Antibody substitutions against a ribosomal bL12 protein

The target is the large ribosomal subunit protein bL12 C-terminal domain-containing protein from Ascomycota.

Target sequence: MSFAAPSSGPSSSSAAAPPPAEEEEAAPAPAAKTLFTLKLESFEATSKPKIIKEVKSMLGLSLVDSKKFAESAPKVLREGVPKEEAEKMVKTFEALGGKVSME

Starting antibody Fv, with heavy (HC) and light (LC) chains each numbered sequentially: VH: EVQLVQSGAEVKKPGASVKVSCKASGYTLTHYAHHWVRQAPGQGLEWIGGIYVGVDIIKYRQKFQGRVTMTADTSTSTVYMELSSLRSEDTAVYYCARLDYKDSDDDDDDDGPVWGQGTLVTVSS VL: DVQVTQSPSSLSASVGDRVTITCRSSQSLDIDLGIKDLSWYLHKPGKAPQLLIYEVSNRASGVPDRFSGSGSGTDFTLTISSLQPEDFATYYCMQDLSDRITFGQGTKVEIK

A model of the two together, with the target as the first chain:
Amino acid sequence: MSFAAPSSGPSSSSAAAPPPAEEEEAAPAPAAKTLFTLKLESFEATSKPKIIKEVKSMLGLSLVDSKKFAESAPKVLREGVPKEEAEKMVKTFEALGGKVSME
Amino acid sequence: EVQLVQSGAEVKKPGASVKVSCKASGYTLTHYAHHWVRQAPGQGLEWIGGIYVGVDIIKYRQKFQGRVTMTADTSTSTVYMELSSLRSEDTAVYYCARLDYKDSDDDDDDDGPVWGQGTLVTVSS
Amino acid sequence: DVQVTQSPSSLSASVGDRVTITCRSSQSLDIDLGIKDLSWYLHKPGKAPQLLIYEVSNRASGVPDRFSGSGSGTDFTLTISSLQPEDFATYYCMQDLSDRITFGQGTKVEIK
């Protein structure tokens, strides 16, 4: 006799079996990542002036330092950025011909 | 909301040092460059230097090189400017500022520059 | 270093006057990348400086359209088309092209 099936479920009278017990050992679902690191990976060569201008605006650097920054890509733009802001920054750079990773 | 709050007025003798603090609120300190600008009595605005903690860039105006040190404490969201070997001509109001400007329809809320209230440093014998 | 020099150092004017202030840089601000990073600030005693114009000709948010900026190369101009009582202040140009920021000496606009 199985009820297992059913029981089949299975079966055994002890069976209020705890597949759940093992599942109850499961860790809580991982929290969604809330903060991201943005990195300027590369950019189209023809976009360099626009990328430098955006780096300057975003980081508040002088023009010379912004040029050095962009020319040093791949380089971290900003750490600890909320998801929505990070996605927006990625979008902004992509519209200018830059490639930004979000991690 | 977004603001820069500076330490209070200081009176110093020639040859001493002064350290002015500037606490940032409403944004992440390491995301922006911070600058120090002074105005001596009857004079214009004079840039002293800038610090961008997030990318390890510090620049000083050449006339202050060797006398100025800019530092930051990210745990308190505070930047500092220390000026040593003070002279009477260093008497001025010292401002910290975030000078970058961004488009107002950006969700970043960077409507424009943010300035501290100023710190009067008086150097007198 | 890029130096910027303002002219005049002071002027007297009446409400309604057209005011023009010039800023001259020691080298072209258009070099290399076509980026023009010259700004104009208004400063009143006891208050923080207020940005008026960025990138030569763009008005900052909330700045009245009587303020306009123009120029290229080494020569730049701030114009106030019809001076208002709140416009009596000191005006500064600022460049951020080099690796160091420079302010002009200032132009004090006083009531006549």
């Amino acid at each position: 006799m199985s009820f297992a099936a059913p029981s089949s479920g299975p079966s055994s009278s002890s069976a209020a079996a705890p597949p759940p017990a093992e599942e109850e050992e499961a860790a809580p679902a991982p929290a969604a990542k809330t903060l991201f690191t943005l990195k300027l990976e590369s950019f189209e060569a023809t976009s360099k002036p626009k990328i430098i201008k955006e780096v300057k605006s975003m980081l508040g650097l002088s023009l010379v330092d912004s040029k050095k920054f962009a020319e040093s890509a791949p380089k971290v733009l900003r750490e600890g950025v909320p998801k929505e802001e990070a996605e927006k920054m990625v979008k902004t750079f992509e519209a200018l011909g830059g490639k930004v990773s979000m991690e | 909301e977004v603001q820069l709050v500076q330490s209070g007025a200081e009176v110093k003798k020639p040859g001493a040092s002064v350290k002015v603090s500037c606490k940032a609120s409403g944004y992440t300190l390491t995301h922006y460059a911070h600058h120090w600008v002074r105005q001596a009595p009857g004079q214009g605005l004079e840039w002293i230097g800038g610090i961008y903690v997030g990318v390890d860039i510090i620049k000083y105006r050449q006339k202050f090189q060797g006398r100025v040190t800019m530092t930051a404490d990210t745990s308190t969201s505070t930047v500092y400017m220390e000026l040593s070997s003070l002279r009477s001509e260093d008497t001025a109001v010292y401002y910290c500022a975030r000078l970058d400007y961004k488009d107002s329809d950006d969700d970043d809320d960077d409507d424009g520059p943010v300035w501290g209230q100023g710190t009067l440093v008086t150097v007198s014998s | 270093d890029v130096q910027v020099t303002q002219s005049p150092s002071s002027l007297s004017a009446s409400v309604g006057d057209r005011v023009t202030i010039t800023c001259r840089s020691s080298q072209s601000l258009d070099i290399d990348l076509g980026i023009k990073d010259l700004s104009w600030y208004l400063h009143k005693p006891g208050k923080a400086p207020q940005l008026l114009i960025y990138e030569v000709s763009n008005r900052a948010s909330g700045v009245p359209d009587r303020f306009s900026g123009s120029g290229s190369g080494t020569d730049f101009t701030l114009t106030i088309s019809s001076l208002q009582p709140e416009d009596f202040a000191t005006y500064y140009c600022m460049q951020d092209l080099s690796d160091r920021i420079t302010f002009g000496q200032g132009t004090k606009v006083e009531i006549k």

All structures and binding changes here are computed predictions, not measurements.

Relative to the starting design, the first parent, would LC L97->F/D99->Y be expected to raise or lower binding?

Result: Lower it, most likely. In the parent, LC L97 rests against target L63 and LC D99 against target V64. The mutant has no reliable modelled placement, so crowding by the two rings is only a possibility.

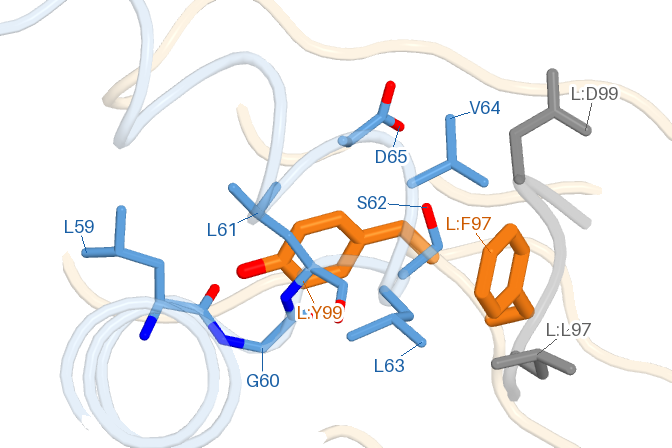
LC L97->F/D99->Y overlaid on the parent's pose near target L63 and V64, with old side chains gray, new ones orange and target residues blue. Dashes in these pictures mark polar contacts in a single prediction; a bond that most other predictions lack is treated as absent in the text.

Does HC Y52->F/K102->Y leave predicted binding unchanged?

Result: No, predicted binding goes down. The parent's HC Y52 lies against target L59 and L61, while HC K102 touches target M58 near the like-charged target R78. Removing that repulsion might seem helpful, but the mutant cannot be placed with confidence, and neither substitution can be blamed alone.

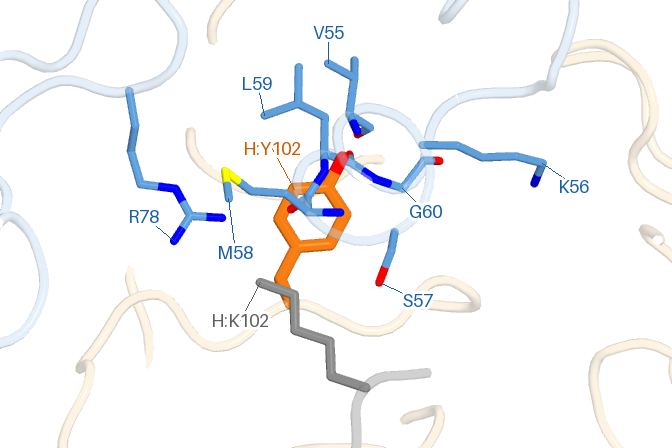
HC K102->Y overlaid on the parent's pose near target M58 and R78.

Does HC Y52->H/LC D99->T favour binding or disfavour it?

Result: It strongly favours predicted binding, and this mutant becomes the parent. HC H52 keeps the contact with target L61 and hydrogen-bonds to the backbone of target L59. Where LC D99 touched target V64, threonine hydrogen-bonds to target S62 and D65. LC L97 also gains a backbone hydrogen bond with target L63. Compact polar groups plausibly suit both sites, though their contributions cannot be separated.

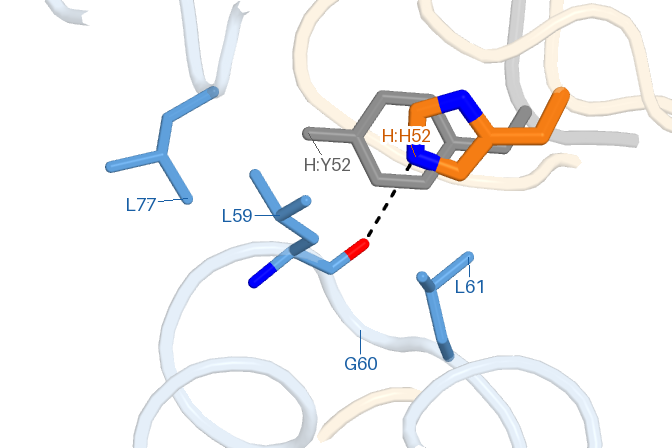
HC Y52->H beside target L59, G60 and L61.

How does LC D96->R/S98->R compare with the parent in predicted affinity?

Result: It is predicted to fall far short. In the parent, LC D96 sits against target S62 and LC S98 against target V64. Long, positive arginines may fit poorly here, but the mutant yields no dependable complex to inspect.

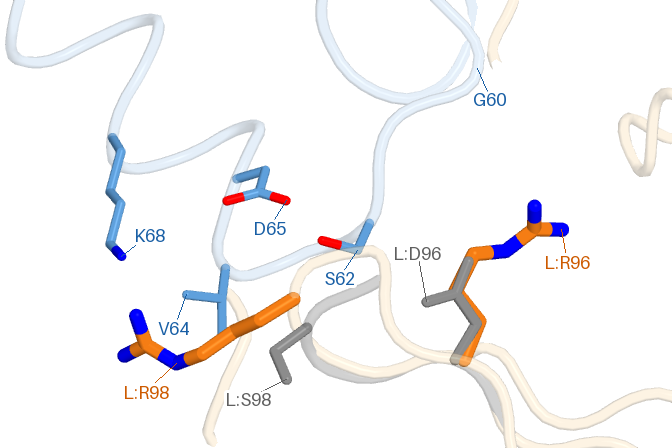
LC D96->R/S98->R overlaid on the parent's pose near target S62 and V64.

Does predicted binding get worse or better with HC H52->F/K59->E?

Result: Much worse, most likely. Phenylalanine cannot make the hydrogen bond from HC H52 to target L59, and glutamate puts a negative charge where HC K59 pairs with target D65. Either could matter, although the mutant's placement is too uncertain to tell.

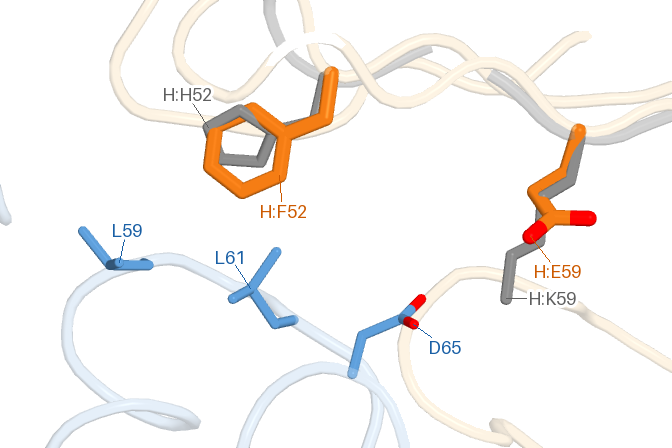
HC H52->F/K59->E overlaid on the parent's pose near target L59, L61 and D65.

Is LC S98->R alone expected to bind more tightly or more loosely than the parent?

Result: Far more loosely, by prediction. Serine sits against target V64, whereas arginine only grazes it, and LC I31 and L97 lose their packing on that valine too. New HC contacts with target L59 and L61 do not compensate, suggesting that this position needs a small side chain.

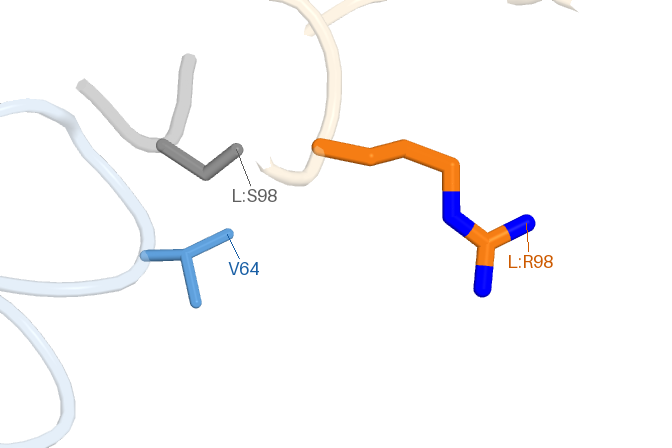
LC S98->R beside target V64, with the parent overlaid on the mutant's pose.

Would HC V55->F/LC T99->Y be expected to raise or lower binding?

Result: Lower it, most likely. HC V55 touches target F69, while its replacement lies on target L59 and L61. LC Y99 packs against target L61 and S62 but gives up threonine's hydrogen bonds to target S62 and D65. The added bulk seems a poor trade, though either substitution could be responsible.

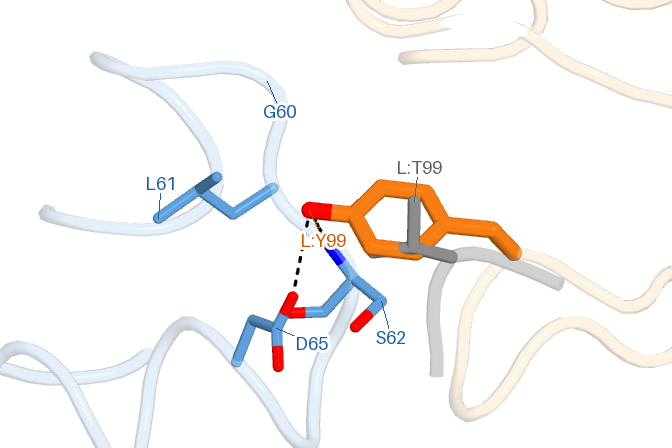
LC T99->Y beside target L61, S62 and D65.

Does LC D37->S leave predicted binding unchanged?

Result: No, predicted binding goes up, and this mutant becomes the parent. Aspartate forms a salt bridge with target K56, which serine scarcely reaches. Elsewhere, HC A33 gains a backbone hydrogen bond with target L59, HC H52 packs against the same leucine and HC H31 meets target V81, while LC I31 leaves target V64 and K67. The smaller residue may let the antibody settle into a position worth more than the lost bridge.

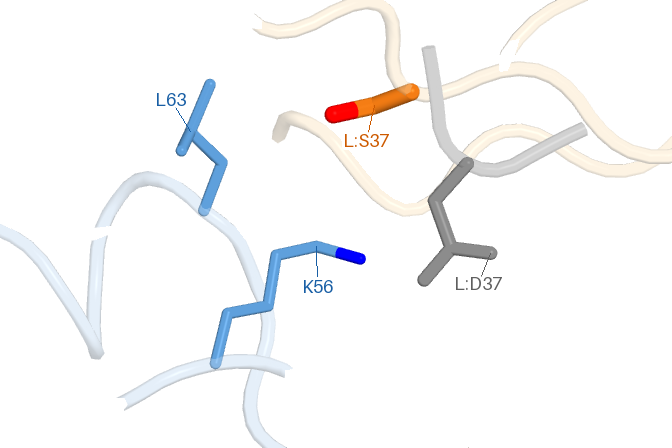
LC D37->S beside target K56 and L63.

Does HC H31->V/A33->M favour binding or disfavour it?

Result: It strongly disfavours predicted binding. HC V31 still touches target R78 but loses the hydrogen bonds with target R78 and E79 and the contact with target V81. HC M33 keeps the backbone bond with target L59. Losing histidine's polar contacts is a plausible cause, though methionine's bulk may contribute.

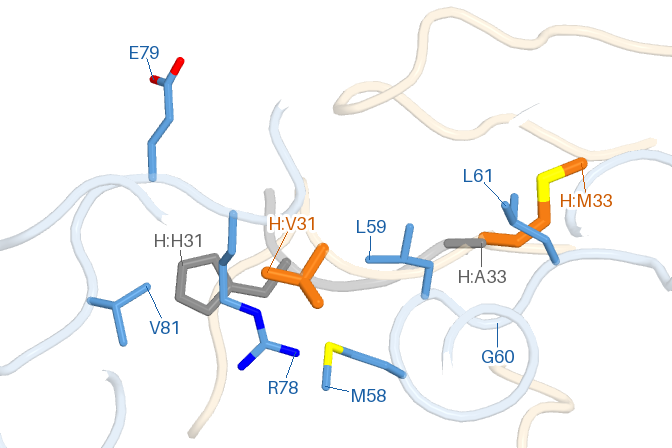
HC H31->V/A33->M beside target L59, R78, E79 and V81.

How does LC D96->V compare with the parent in predicted affinity?

Result: Its predicted affinity is far lower. In this parent, LC D96 forms a salt bridge with target K56 and a backbone hydrogen bond with target L63. Valine has no charge to offer the lysine, a likely explanation, although no trustworthy pose is available to check it.

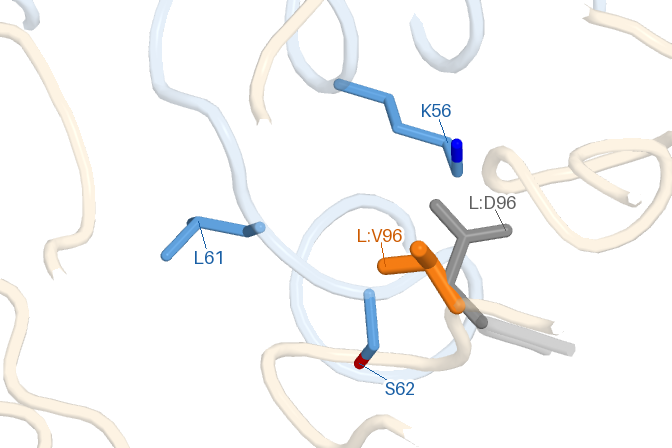
LC D96->V overlaid on the parent's pose near target K56, L61 and S62.

Does predicted binding get worse or better with HC H31->N/LC S37->D?

Result: Worse, most likely. LC D37 regains its salt bridge with target K56, while HC A33 and H52 lose the contacts they had gained with target L59. HC N31 retains only packing against target R78. The reversal undoes a favourable substitution, so asparagine's own cost is uncertain.

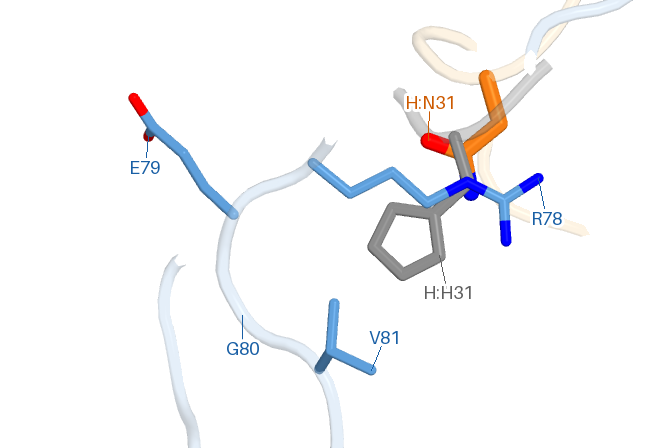
HC H31->N beside target R78, E79 and V81.

Is LC D96->K expected to bind more tightly or more loosely than the parent?

Result: Much more loosely, in the prediction. The backbone bond with target L63 survives, but the salt bridge with target K56 disappears, as does that between LC E55 and target K53. Together with the valine mutant, this suggests that the negative charge of LC D96 matters.

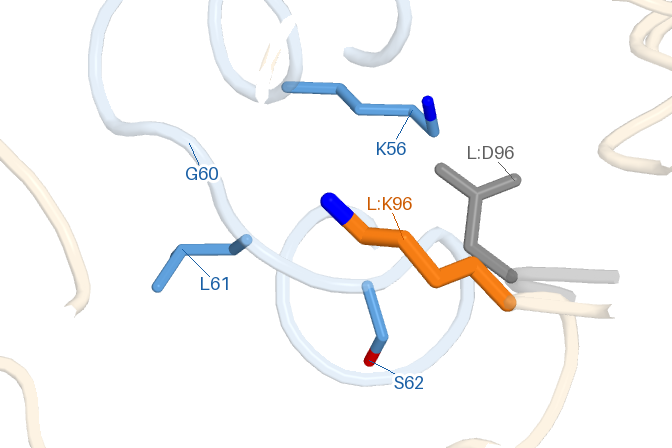
LC D96->K beside target K56, L61 and S62.

Would HC D109->G/LC I35->F be expected to raise or lower binding?

Result: Neither; predicted binding is about the same, and the parent stays. HC D109 only brushes target K88, so glycine, with no lasting contact, gives up little. LC F35 keeps isoleucine's contacts with target K53 and L63, though not I52, and appears to be an adequate hydrophobic substitute.

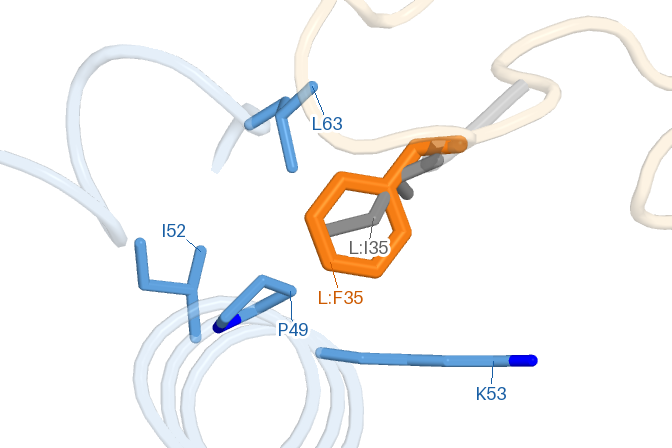
LC I35->F beside target I52, K53 and L63.

Does HC K59->R/D100->N leave predicted binding unchanged?

Result: No, predicted binding goes up, and both substitutions are carried forward. In the parent, HC K59 hardly reaches target D65, whereas arginine forms a salt bridge with it despite the nearby positive target K68. HC D100 only skims target S57 and G60, whereas asparagine hydrogen-bonds to the former's backbone and packs against the latter. Arginine's reach and the amide's ability to donate a hydrogen bond may both help.

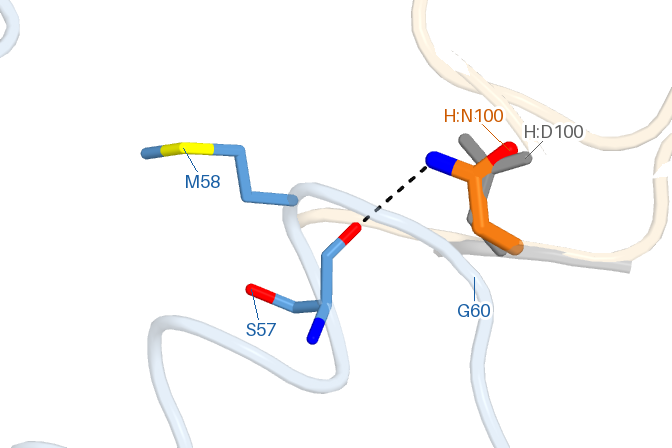
HC D100->N beside target S57, M58 and G60.

Does LC I31->Q/I35->F favour binding or disfavour it?

Result: Neither, the prediction suggests, so the parent is kept. LC I31 has no stable target contact, while glutamine reaches target L63. LC F35 exchanges target I52 for K56 and still touches target K53 and L63. The added packing brings no evident gain, and the contacts do not explain why.

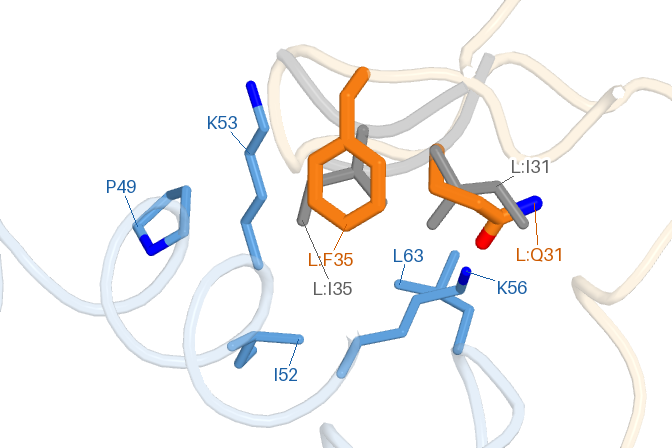
LC I31->Q/I35->F beside target I52, K53, K56 and L63.

The best design overall carries HC Y52->H/K59->R/D100->N and LC D37->S/D99->T, and is predicted to bind far better than the start.

Its sequence: VH: EVQLVQSGAEVKKPGASVKVSCKASGYTLTHYAHHWVRQAPGQGLEWIGGIHVGVDIIRYRQKFQGRVTMTADTSTSTVYMELSSLRSEDTAVYYCARLNYKDSDDDDDDDGPVWGQGTLVTVSS VL: DVQVTQSPSSLSASVGDRVTITCRSSQSLDIDLGIKSLSWYLHKPGKAPQLLIYEVSNRASGVPDRFSGSGSGTDFTLTISSLQPEDFATYYCMQDLSTRITFGQGTKVEIK

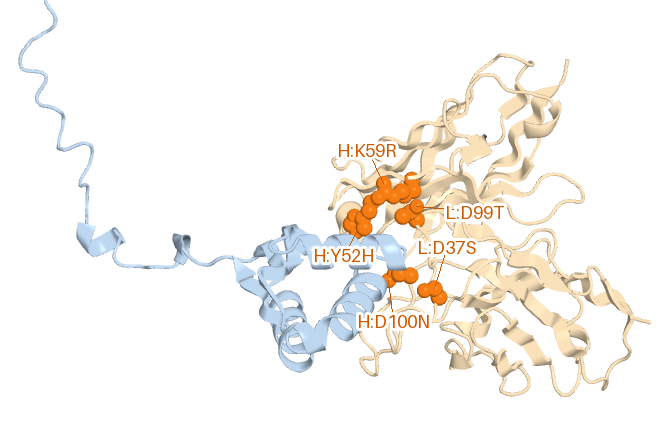
The whole final complex, with the target pale blue, the binder pale orange and side chains that differ from the start as orange spheres.

Against this target, the predictions favour a binder that combines backbone hydrogen bonds with close packing along target S57 to V64. In the best design, HC N100, HC A33, LC D96 and LC L97 supply those bonds, while HC H52 lies on target L59 and L61 and LC T99 on target V64 and D65. Histidine at HC 52 with threonine at LC 99 is favoured, as is arginine at HC 59 with asparagine at HC 100, each supported only as a pair.

The predictions also favour an acid at LC 96 facing target K56, a positive residue at HC 59 facing target D65, histidine at HC 31 beside target R78 and E79, and small serines at LC 37 and 98. LC 35 appears to accept either isoleucine or phenylalanine. They argue against removing the charge at LC 96, placing arginine at LC 98, or restoring aspartate at LC 37, despite its salt bridge. Phenylalanine at HC 52 and tyrosine at LC 99 also call for caution, since each appears only in double mutants with weaker predicted binding.